The starting design was a nanobody of 120 residues, modelled with all three CDRs against the helices and an adjoining loop of a bacterial transcriptional regulator of the TetR family. Every structure and every effect on binding described here was computed, not measured.

Target sequence: MTTARRSDATRAAILEAARERFATDGYERATIRAIARDAGIDPSMVMRYYGNKEGLFAAASEIEVDLPELGGLPAQHIGAVLVGHFLERWERDDVLTGMLRVAVTNEAGAERMREIFAAQLGPVTRGVCPDPAEAPQRAALVASQILGMALSRYVLRFPPAVEMTPEEIVAWLSPTVQRYLTAETP

Starting nanobody: DVQLVESGGGLVQAGGSLGLSCAASGTIPRILIMGWYRQAPGKQREMVATSVYGYLTIYADSAKGRFTISRDNAKNTVYLQMNSLKPEDTAVYYCNYYELRPSGSLSDYWGQGTQVTVSS

Here is the predicted structure of the unmutated complex.
């Protein structure tokens, strides 16, 4: 096999070892040295490919949000489904919270978050907004509400944000998200 | 095939109450939305009340304050309590579920309908 194919196998082995170590030890306890040892690779190679632990985490993390295809729903439900679905995803495990922490300081993490939100919000926003030319801006505003809720509740842990039930969060955020999606004017 | 079956319809005098329920004939694995629609003769079917994700309820203006939707997720059952009924509430009432399929698509299910008649 060529050097390029050996390099691909090396990266795959590193990512697999990283996923196992992050799952077993958690983000804080996992180390590049331990991951490299598990993969049979020099730690310098891991650093060359991924930069640091944050970059490795961003590359190794498998994040599925997978919004439903919403085209068959009555339009007035879409805000609630979006908020509910993202909240459900954030509650499933701590992977998306970990990515949010990484994204604020690491460019690879920021790129992954941009990809996730563009893939999830782009299609639904284009499908429901009054002017398709505004869809990118409307989707960004929707993302800002979802990310702001997540930052407040899961990262910064503001007591009122932590203490709200999922039902209360959906009830308060859904009308705001709905407005960004479907309002004719600002 | 899974079918939704409404029950609880009938004839009632104005000012009275009725409770509707809807049951599925089989298993629907993941239901995001449960709701009630109605259709009066010569009119289009209209939403009456929906329960979204179990977190949010939405009512038509004509139903607010008089009707209450509830759901039992363990039984995949939705209810509609209708109070202070008026002759204009006379319609066939349908339950409706939206299922999230593993593919990511949404499938809707509709009941056959139950007649509600409100006499003056």
């Amino acid at each position: 096999m060529t050097t390029a194919r050996r390099s691909d196998a090396t990266r795959a082995a590193i990512l697999e070892a990283a996923r196992e170590r992050f799952a077993t030890d958690g983000y804080e306890r996992a180390t590049i040295r331990a991951i490299a040892r598990d993969a049979g690779i020099d730690p310098s190679m891991v650093m060359r490919y991924y930069g640091n632990k944050e970059g490795l985490f961003a590359a190794a993390s498998e994040i599925e949000v997978d919004l439903p295809e919403l085209g068959g729903l009555p339009a007035q439900h879409i805000g609630a489904v979006l908020v509910g679905h993202f909240l459900e995803r954030w509650e499933r495990d701590d992977v998306l919270t970990g990515m949010l922490r990484v994204a604020v300081t690491n460019e690879a993490g920021a790129e992954r978050m941009r990809e996730i939100f563009a893939a999830q919000l782009g299609p639904v926003t284009r499908g429901v907004c009054p002017d398709p030319a505004e869809a990118p801006q409307r989707a960004a505003l929707v993302a800002s509400q979802i990310l702001g809720m997540a930052l407040s509740r899961y990262v910064l842990r503001f007591p009122p944000a932590v203490e709200m039930t999922p039902e209360e969060i959906v009830a308060w955020l859904s009308p705001t998200v709905q407005r960004y999606l479907t309002a004719e004017t600002p | 095939d899974v079918q939704l079956v409404e029950s609880g319809g009938g004839l009632v005098q104005a000012g009275g109450s009725l409770g509707l329920s809807c049951a599925a004939s089989g298993t629907i694995p993941r239901i995001l939305i449960m709701g009630w629609y109605r259709q009066a003769p010569g009119k289009q079917r209209e939403m009456v009340a929906t329960s979204v994700y179990g977190y949010l309820t939405i009512y038509a203006d004509s139903a607010k304050g008089r009707f209450t939707i509830s759901r039992d997720n363990a039984k995949n059952t939705v209810y509609l309590q209708m109070n202070s009924l008026k002759p204009e509430d006379t319609a066939v009432y349908y339950c409706n579920y939206y299922e999230l399929r593993p593919s990511g698509s949404l499938s809707d299910y509709w009941g056959q309908g139950t007649q509600v008649t409100v006499s003056s």

Residues are numbered sequentially along each chain, with no antibody scheme applied. In the binder's CDR1, R30 formed a salt bridge with target E88, and I33 rested on target H77. CDR2 spread over the helices, with T50, V52, Y53 and I58 along the target's Q76 to H85 stretch, and Y55 and L56 on its P166 to A171 stretch. In CDR3, Y98, L100, G104 and L106 met the target loop running from P68 to P74.

## Variant 1: T50I

Binder T50 lay against target H77 and hydrogen-bonded to it. Its replacement by isoleucine was a predicted regression from the starting design. The variant could not be placed reliably on the target. Isoleucine keeps threonine's branching but trades the hydroxyl for more hydrocarbon, so the missing hydrogen bond or the added bulk may have been responsible.

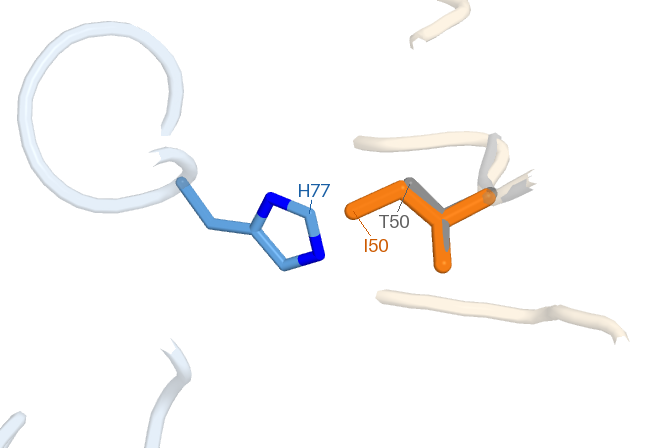
T50I is overlaid on the earlier pose beside target H77, with the old side chain gray, the new one orange and target residues blue. These views use one predicted model apiece and draw its polar contacts as dashes; the text counts only contacts that most of the models share.

## Variant 2: I33F, Y55R and Y98A

This variant changed one residue in each CDR: I33, which touched target H77; Y55, which covered target P166, E167 and V170; and Y98, which lay on target L73 and P74. Predicted affinity was far lower than for the starting design, and no trustworthy pose emerged. Removing two aromatic rings from largely nonpolar patches plausibly hurt, as might crowding by the phenylalanine, but the effects cannot be separated.

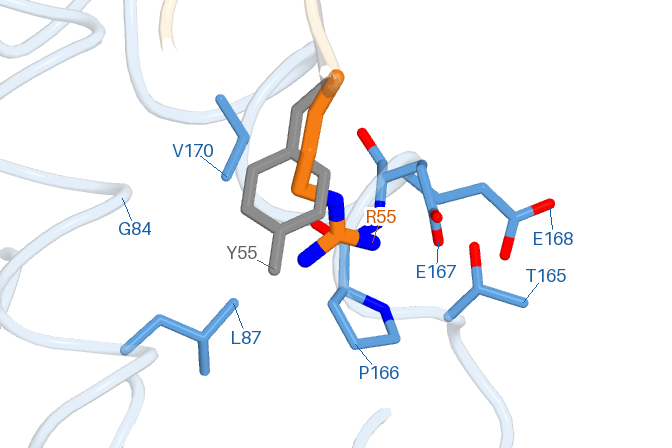
Y55R is superimposed on the earlier pose near target P166, E167 and V170.

## Variant 3: L56D

Aspartate replaced binder L56, which sat against target A171. This was predicted to make the nanobody bind worse, and it left the binding geometry uncertain. A carboxylate is costly to strip of water, and an alanine methyl group probably offered nothing in return.

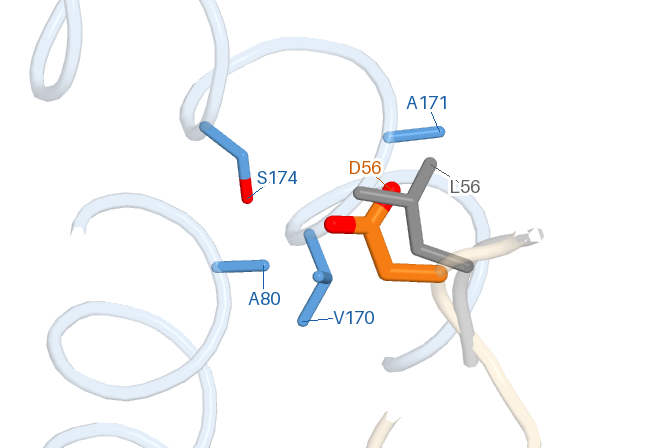
L56D is overlaid on the earlier pose near target A80, V170, A171 and S174.

## Variant 4: L56M

The same leucine, on target A171, next became methionine. The prediction showed essentially no change from the best design so far, and leucine stayed. The methionine reached target A80, V170 and S174 instead of A171. Together with the aspartate result, this suggests that nonpolar character mattered more here than exact shape.

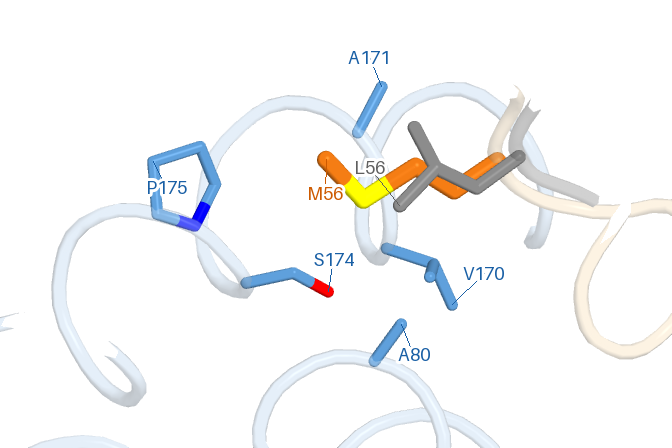
L56M is shown among target A80, V170, A171 and S174.

## Variant 5: I33Q

Binder I33, which leaned on target H77, was replaced by glutamine. Computed affinity was lower than for the best design so far. There was no dependable pose to inspect, but a flexible, polar amide is probably a poor substitute for compact hydrocarbon against the histidine ring.

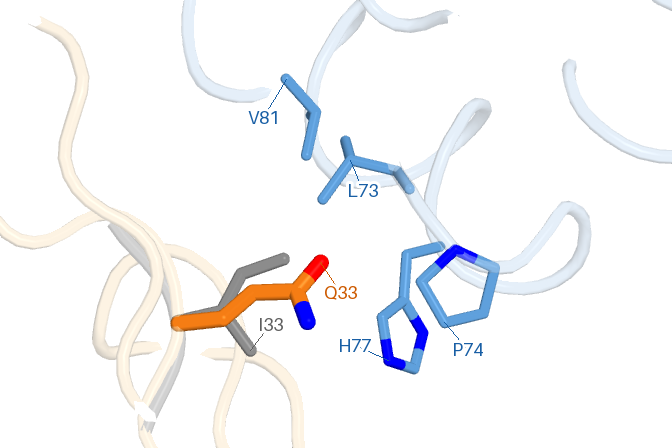
I33Q is laid onto the earlier pose beside target L73, P74, H77 and V81.

## Variant 6: L106Y

In CDR3, L106 nestled against P68 and L73 of the target loop. Replacing it with tyrosine was predicted to weaken binding. The new contacts could not be assigned with confidence, though the long, rigid ring may have been too large for the space beside the loop.

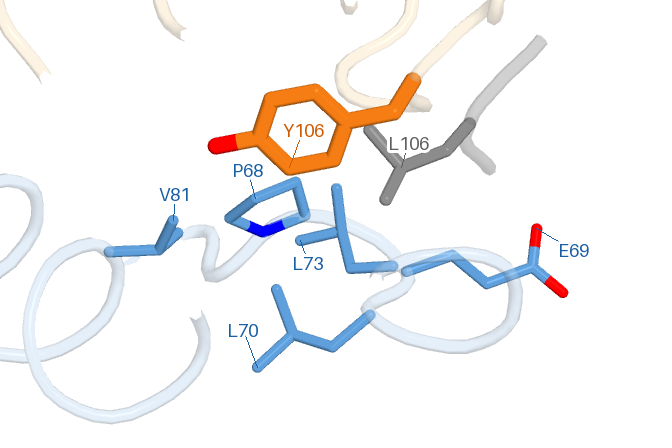
L106Y is shown with target P68, E69, L70 and L73.

## Variant 7: R30N, Y53L and Y98K

Of the three binder residues replaced here, R30 had paired with target E88, Y53 had lain across target V81, G84 and H85 with a hydrogen bond to H85, and Y98 had covered target L73 and P74. The combination was a predicted regression, without a reliable pose. Giving up the salt bridge, losing the tyrosine contacts or bringing a charge to a nonpolar patch could each have contributed.

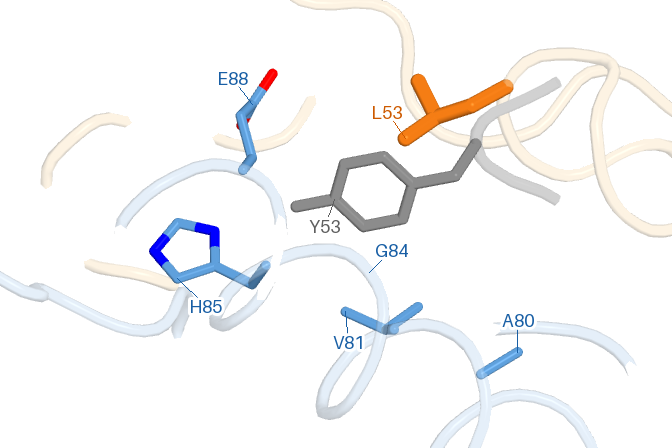
Y53L is superimposed on the earlier pose near target V81, G84, H85 and E88.

## Variant 8: I58Q

Glutamine replaced binder I58, which had touched target Q76. Predicted affinity was similar to that of the best design so far, and the replacement was not kept. The glutamine hydrogen-bonded to target H77, while binder T50 lost its own bond to that histidine. One polar contact seems simply to have been traded for another.

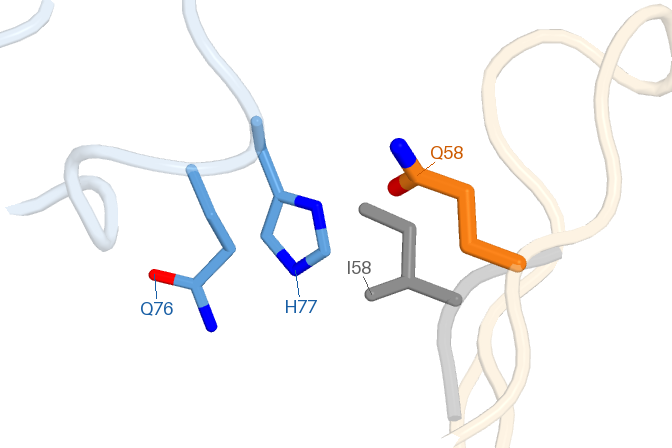
I58Q is shown next to target Q76 and H77.

## Variant 9: I33L

Binder I33, against target H77, was exchanged for its isomer leucine. The nanobody was predicted to bind about as before, so isoleucine remained. The leucine settled on target L73, and neighboring binder L32 gained a contact with target P68. Set beside the glutamine result, this suggests that the position needed an aliphatic side chain but allowed some repacking.

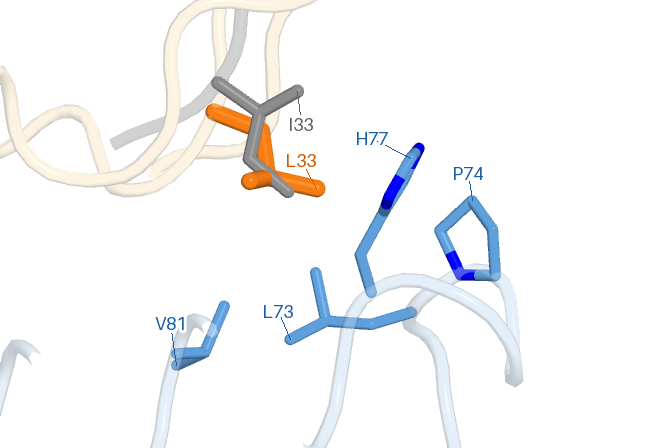
I33L is shown among target L73, P74, H77 and V81.

## Variant 10: L106K

Lysine took the place of binder L106 on target P68 and L73. This was a computed regression from the best design so far, and the variant's placement was unclear. Although target E69 lay nearby, a long, charged side chain probably suited the proline and leucine surface poorly. Like tyrosine, it added both length and a polar tip.

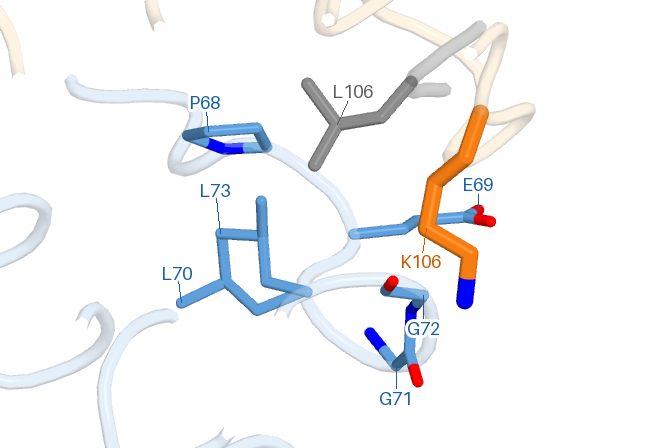
L106K is overlaid on the earlier pose along the target loop from P68 to L73.

## Variant 11: V52L

Binder V52, which fitted against target H77 and A80, became leucine. Predicted affinity was lower than for the best design so far, still the starting sequence. No firm pose was obtained. Leucine branches one carbon farther from the backbone than valine does, which may have put its bulk too close to the target helix.

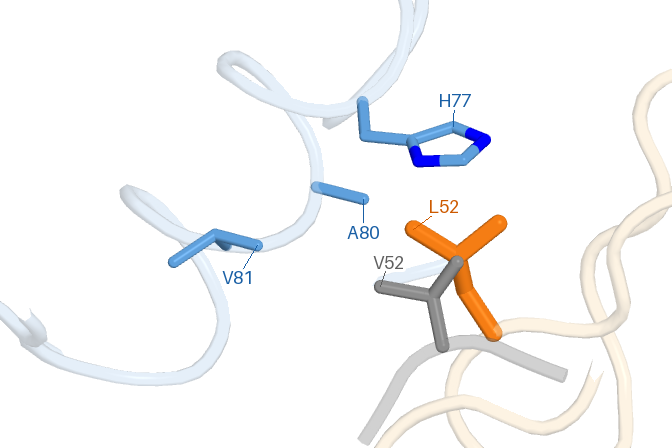
V52L is shown facing target H77, A80 and V81.

## Variant 12: Y53S, G104N and L106V

Binder Y53 had covered target V81, G84 and H85 and hydrogen-bonded to H85. In CDR3, G104 had made a backbone-to-backbone hydrogen bond with target E69, and L106 had touched target P68 and L73. Replacing all three was predicted to make the nanobody bind far better, and this became the best design so far.

The serine only grazed target A80 and V81. The asparagine kept the backbone bond and added contact with target D66, while the valine sat on target G72 and L73. Elsewhere, binder L32 reached target V81, and binder T50 lost its hydrogen bond to target H77. Smaller side chains at 53 and 106 may have let the nanobody seat more comfortably, but no single replacement can be credited.

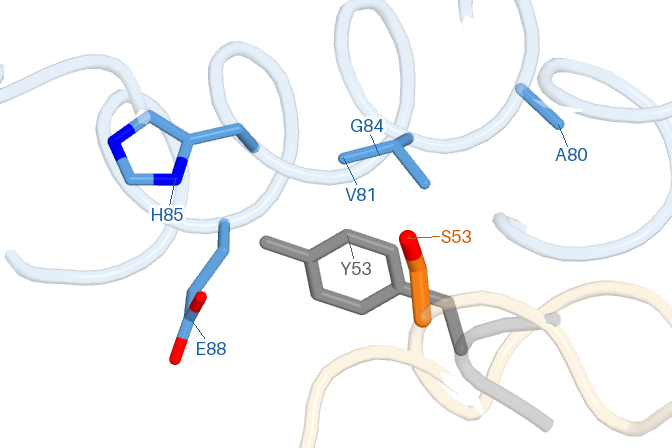
Y53S is shown with target A80, V81, G84 and H85.

## Variant 13: G54H, N104V and S105D

In the new background, binder G54 only brushed target E167, and binder S105 only brushed target E69. Binder N104 touched target D66 and held the backbone bond to E69. Replacing the three together was a large predicted regression, with no credible pose. Histidine may not have fitted where glycine did, valine may have disturbed the backbone pairing, or aspartate may have been repelled by the acidic target loop.

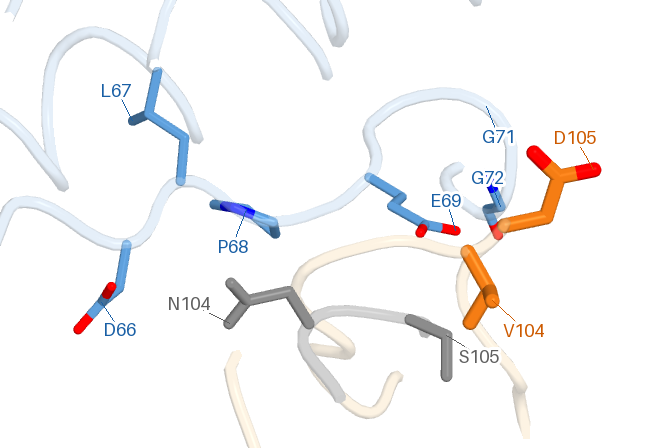
N104V and S105D are laid onto the earlier pose near target D66, L67, P68 and E69.

## Variant 14: V52I

Binder V52, by now touching target H77, A80 and V81, was replaced by isoleucine. Modelled affinity was similar to that of the best design so far, and valine stayed. Isoleucine met the same target residues, although binder L32 lost contact with target V81. It shares valine's beta branching, which may explain why it was tolerated, though leucine had been tried in a different background.

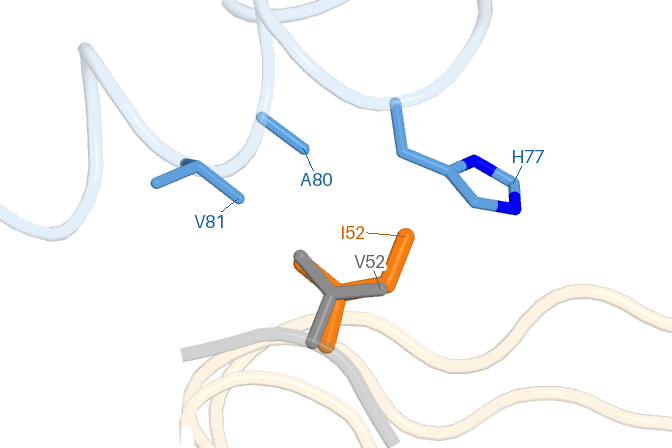
V52I is shown against target H77, A80 and V81.

## Variant 15: I58D

Aspartate replaced binder I58, which at this stage made only glancing contact with target H77. The nanobody was predicted to bind better, and the replacement was carried forward. The aspartate lay against H77, and the hydrogen bond from binder T50 to that histidine returned. A short carboxylate may complement the imidazole without displacing the threonine, as the longer glutamine apparently had in the starting design.

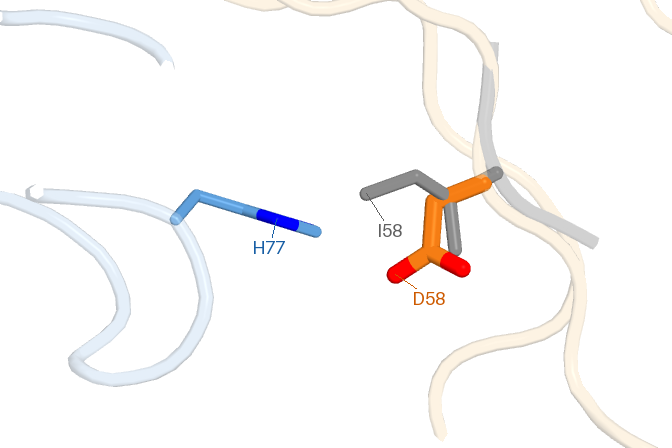
I58D is shown beside target H77.

## Variant 16: V52I

With D58 in the binder, isoleucine again replaced V52 on target H77, A80 and V81. The prediction was essentially no change from the best design so far, and valine was retained. The contacts were the same, so the extra carbon apparently fitted without adding anything useful.

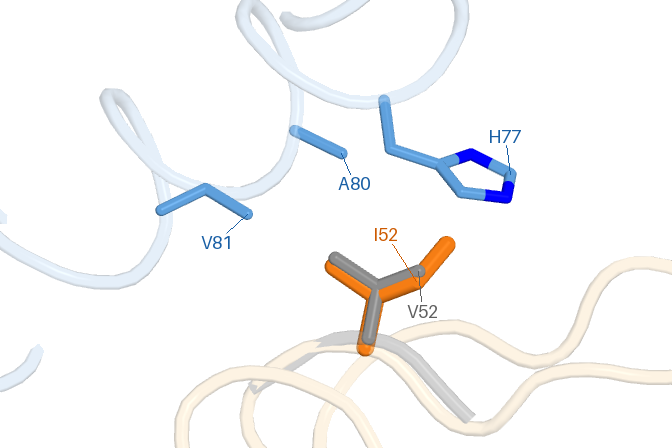
V52I is shown with target H77, A80 and V81.

## Variant 17: L100Q

In CDR3, L100 rested on target P68 and was replaced by glutamine. Predicted affinity was higher than for the best design so far, and the replacement was kept. The glutamine still lay on P68 and also hydrogen-bonded to the backbone of target D66. Its methylenes probably preserved the packing while its amide satisfied a main-chain group left exposed by the loop.

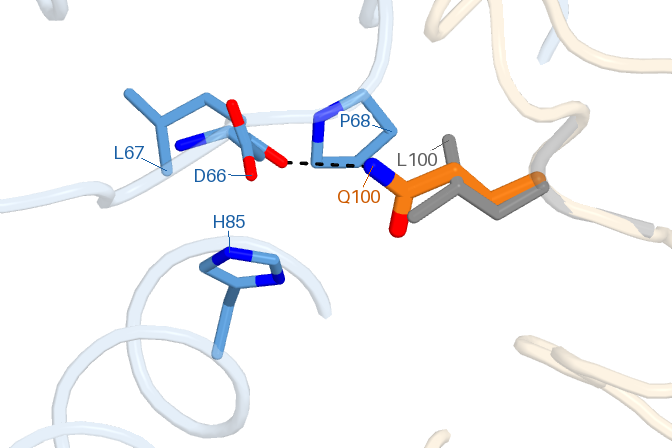
L100Q is shown near target D66, L67, P68 and H85.

## The final design and what the target favors

The best design overall was variant 17, which carried Y53S, I58D, L100Q, G104N and L106V. It was predicted to bind far better than the starting design, and its interface was modelled with confidence.

Final nanobody: DVQLVESGGGLVQAGGSLGLSCAASGTIPRILIMGWYRQAPGKQREMVATSVSGYLTDYADSAKGRFTISRDNAKNTVYLQMNSLKPEDTAVYYCNYYEQRPSNSVSDYWGQGTQVTVSS

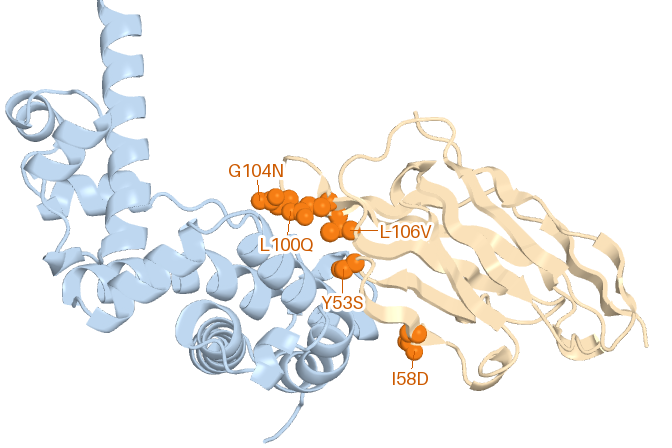
The final complex is shown with the target pale blue, the binder pale orange and the side chains that differ from the start as orange spheres.

The predictions favored a compact nonpolar center, with binder L32, I33 and V52 covering the surface around target L73, H77, A80 and V81. Binder position 33 accepted isoleucine or leucine, and 52 valine or isoleucine. On the flanks, binder Y55 and a nonpolar residue at 56 covered the target's P166 to A171 stretch, and binder Y98 covered target L73 and P74. Both tyrosines seem worth keeping, although neither was replaced alone.

Polar binder residues were favored where they had a partner: T50 and D58 at target H77, and Q100 at the backbone of target D66. Binder S53, N104 and V106 were supported only as a set, with the backbone bond from 104 to target E69 preserved.

For the binder, the predictions argued against isoleucine at 50, leucine at 52, a polar amide at 33, a negative charge at 56, and long, polar-tipped side chains at 106.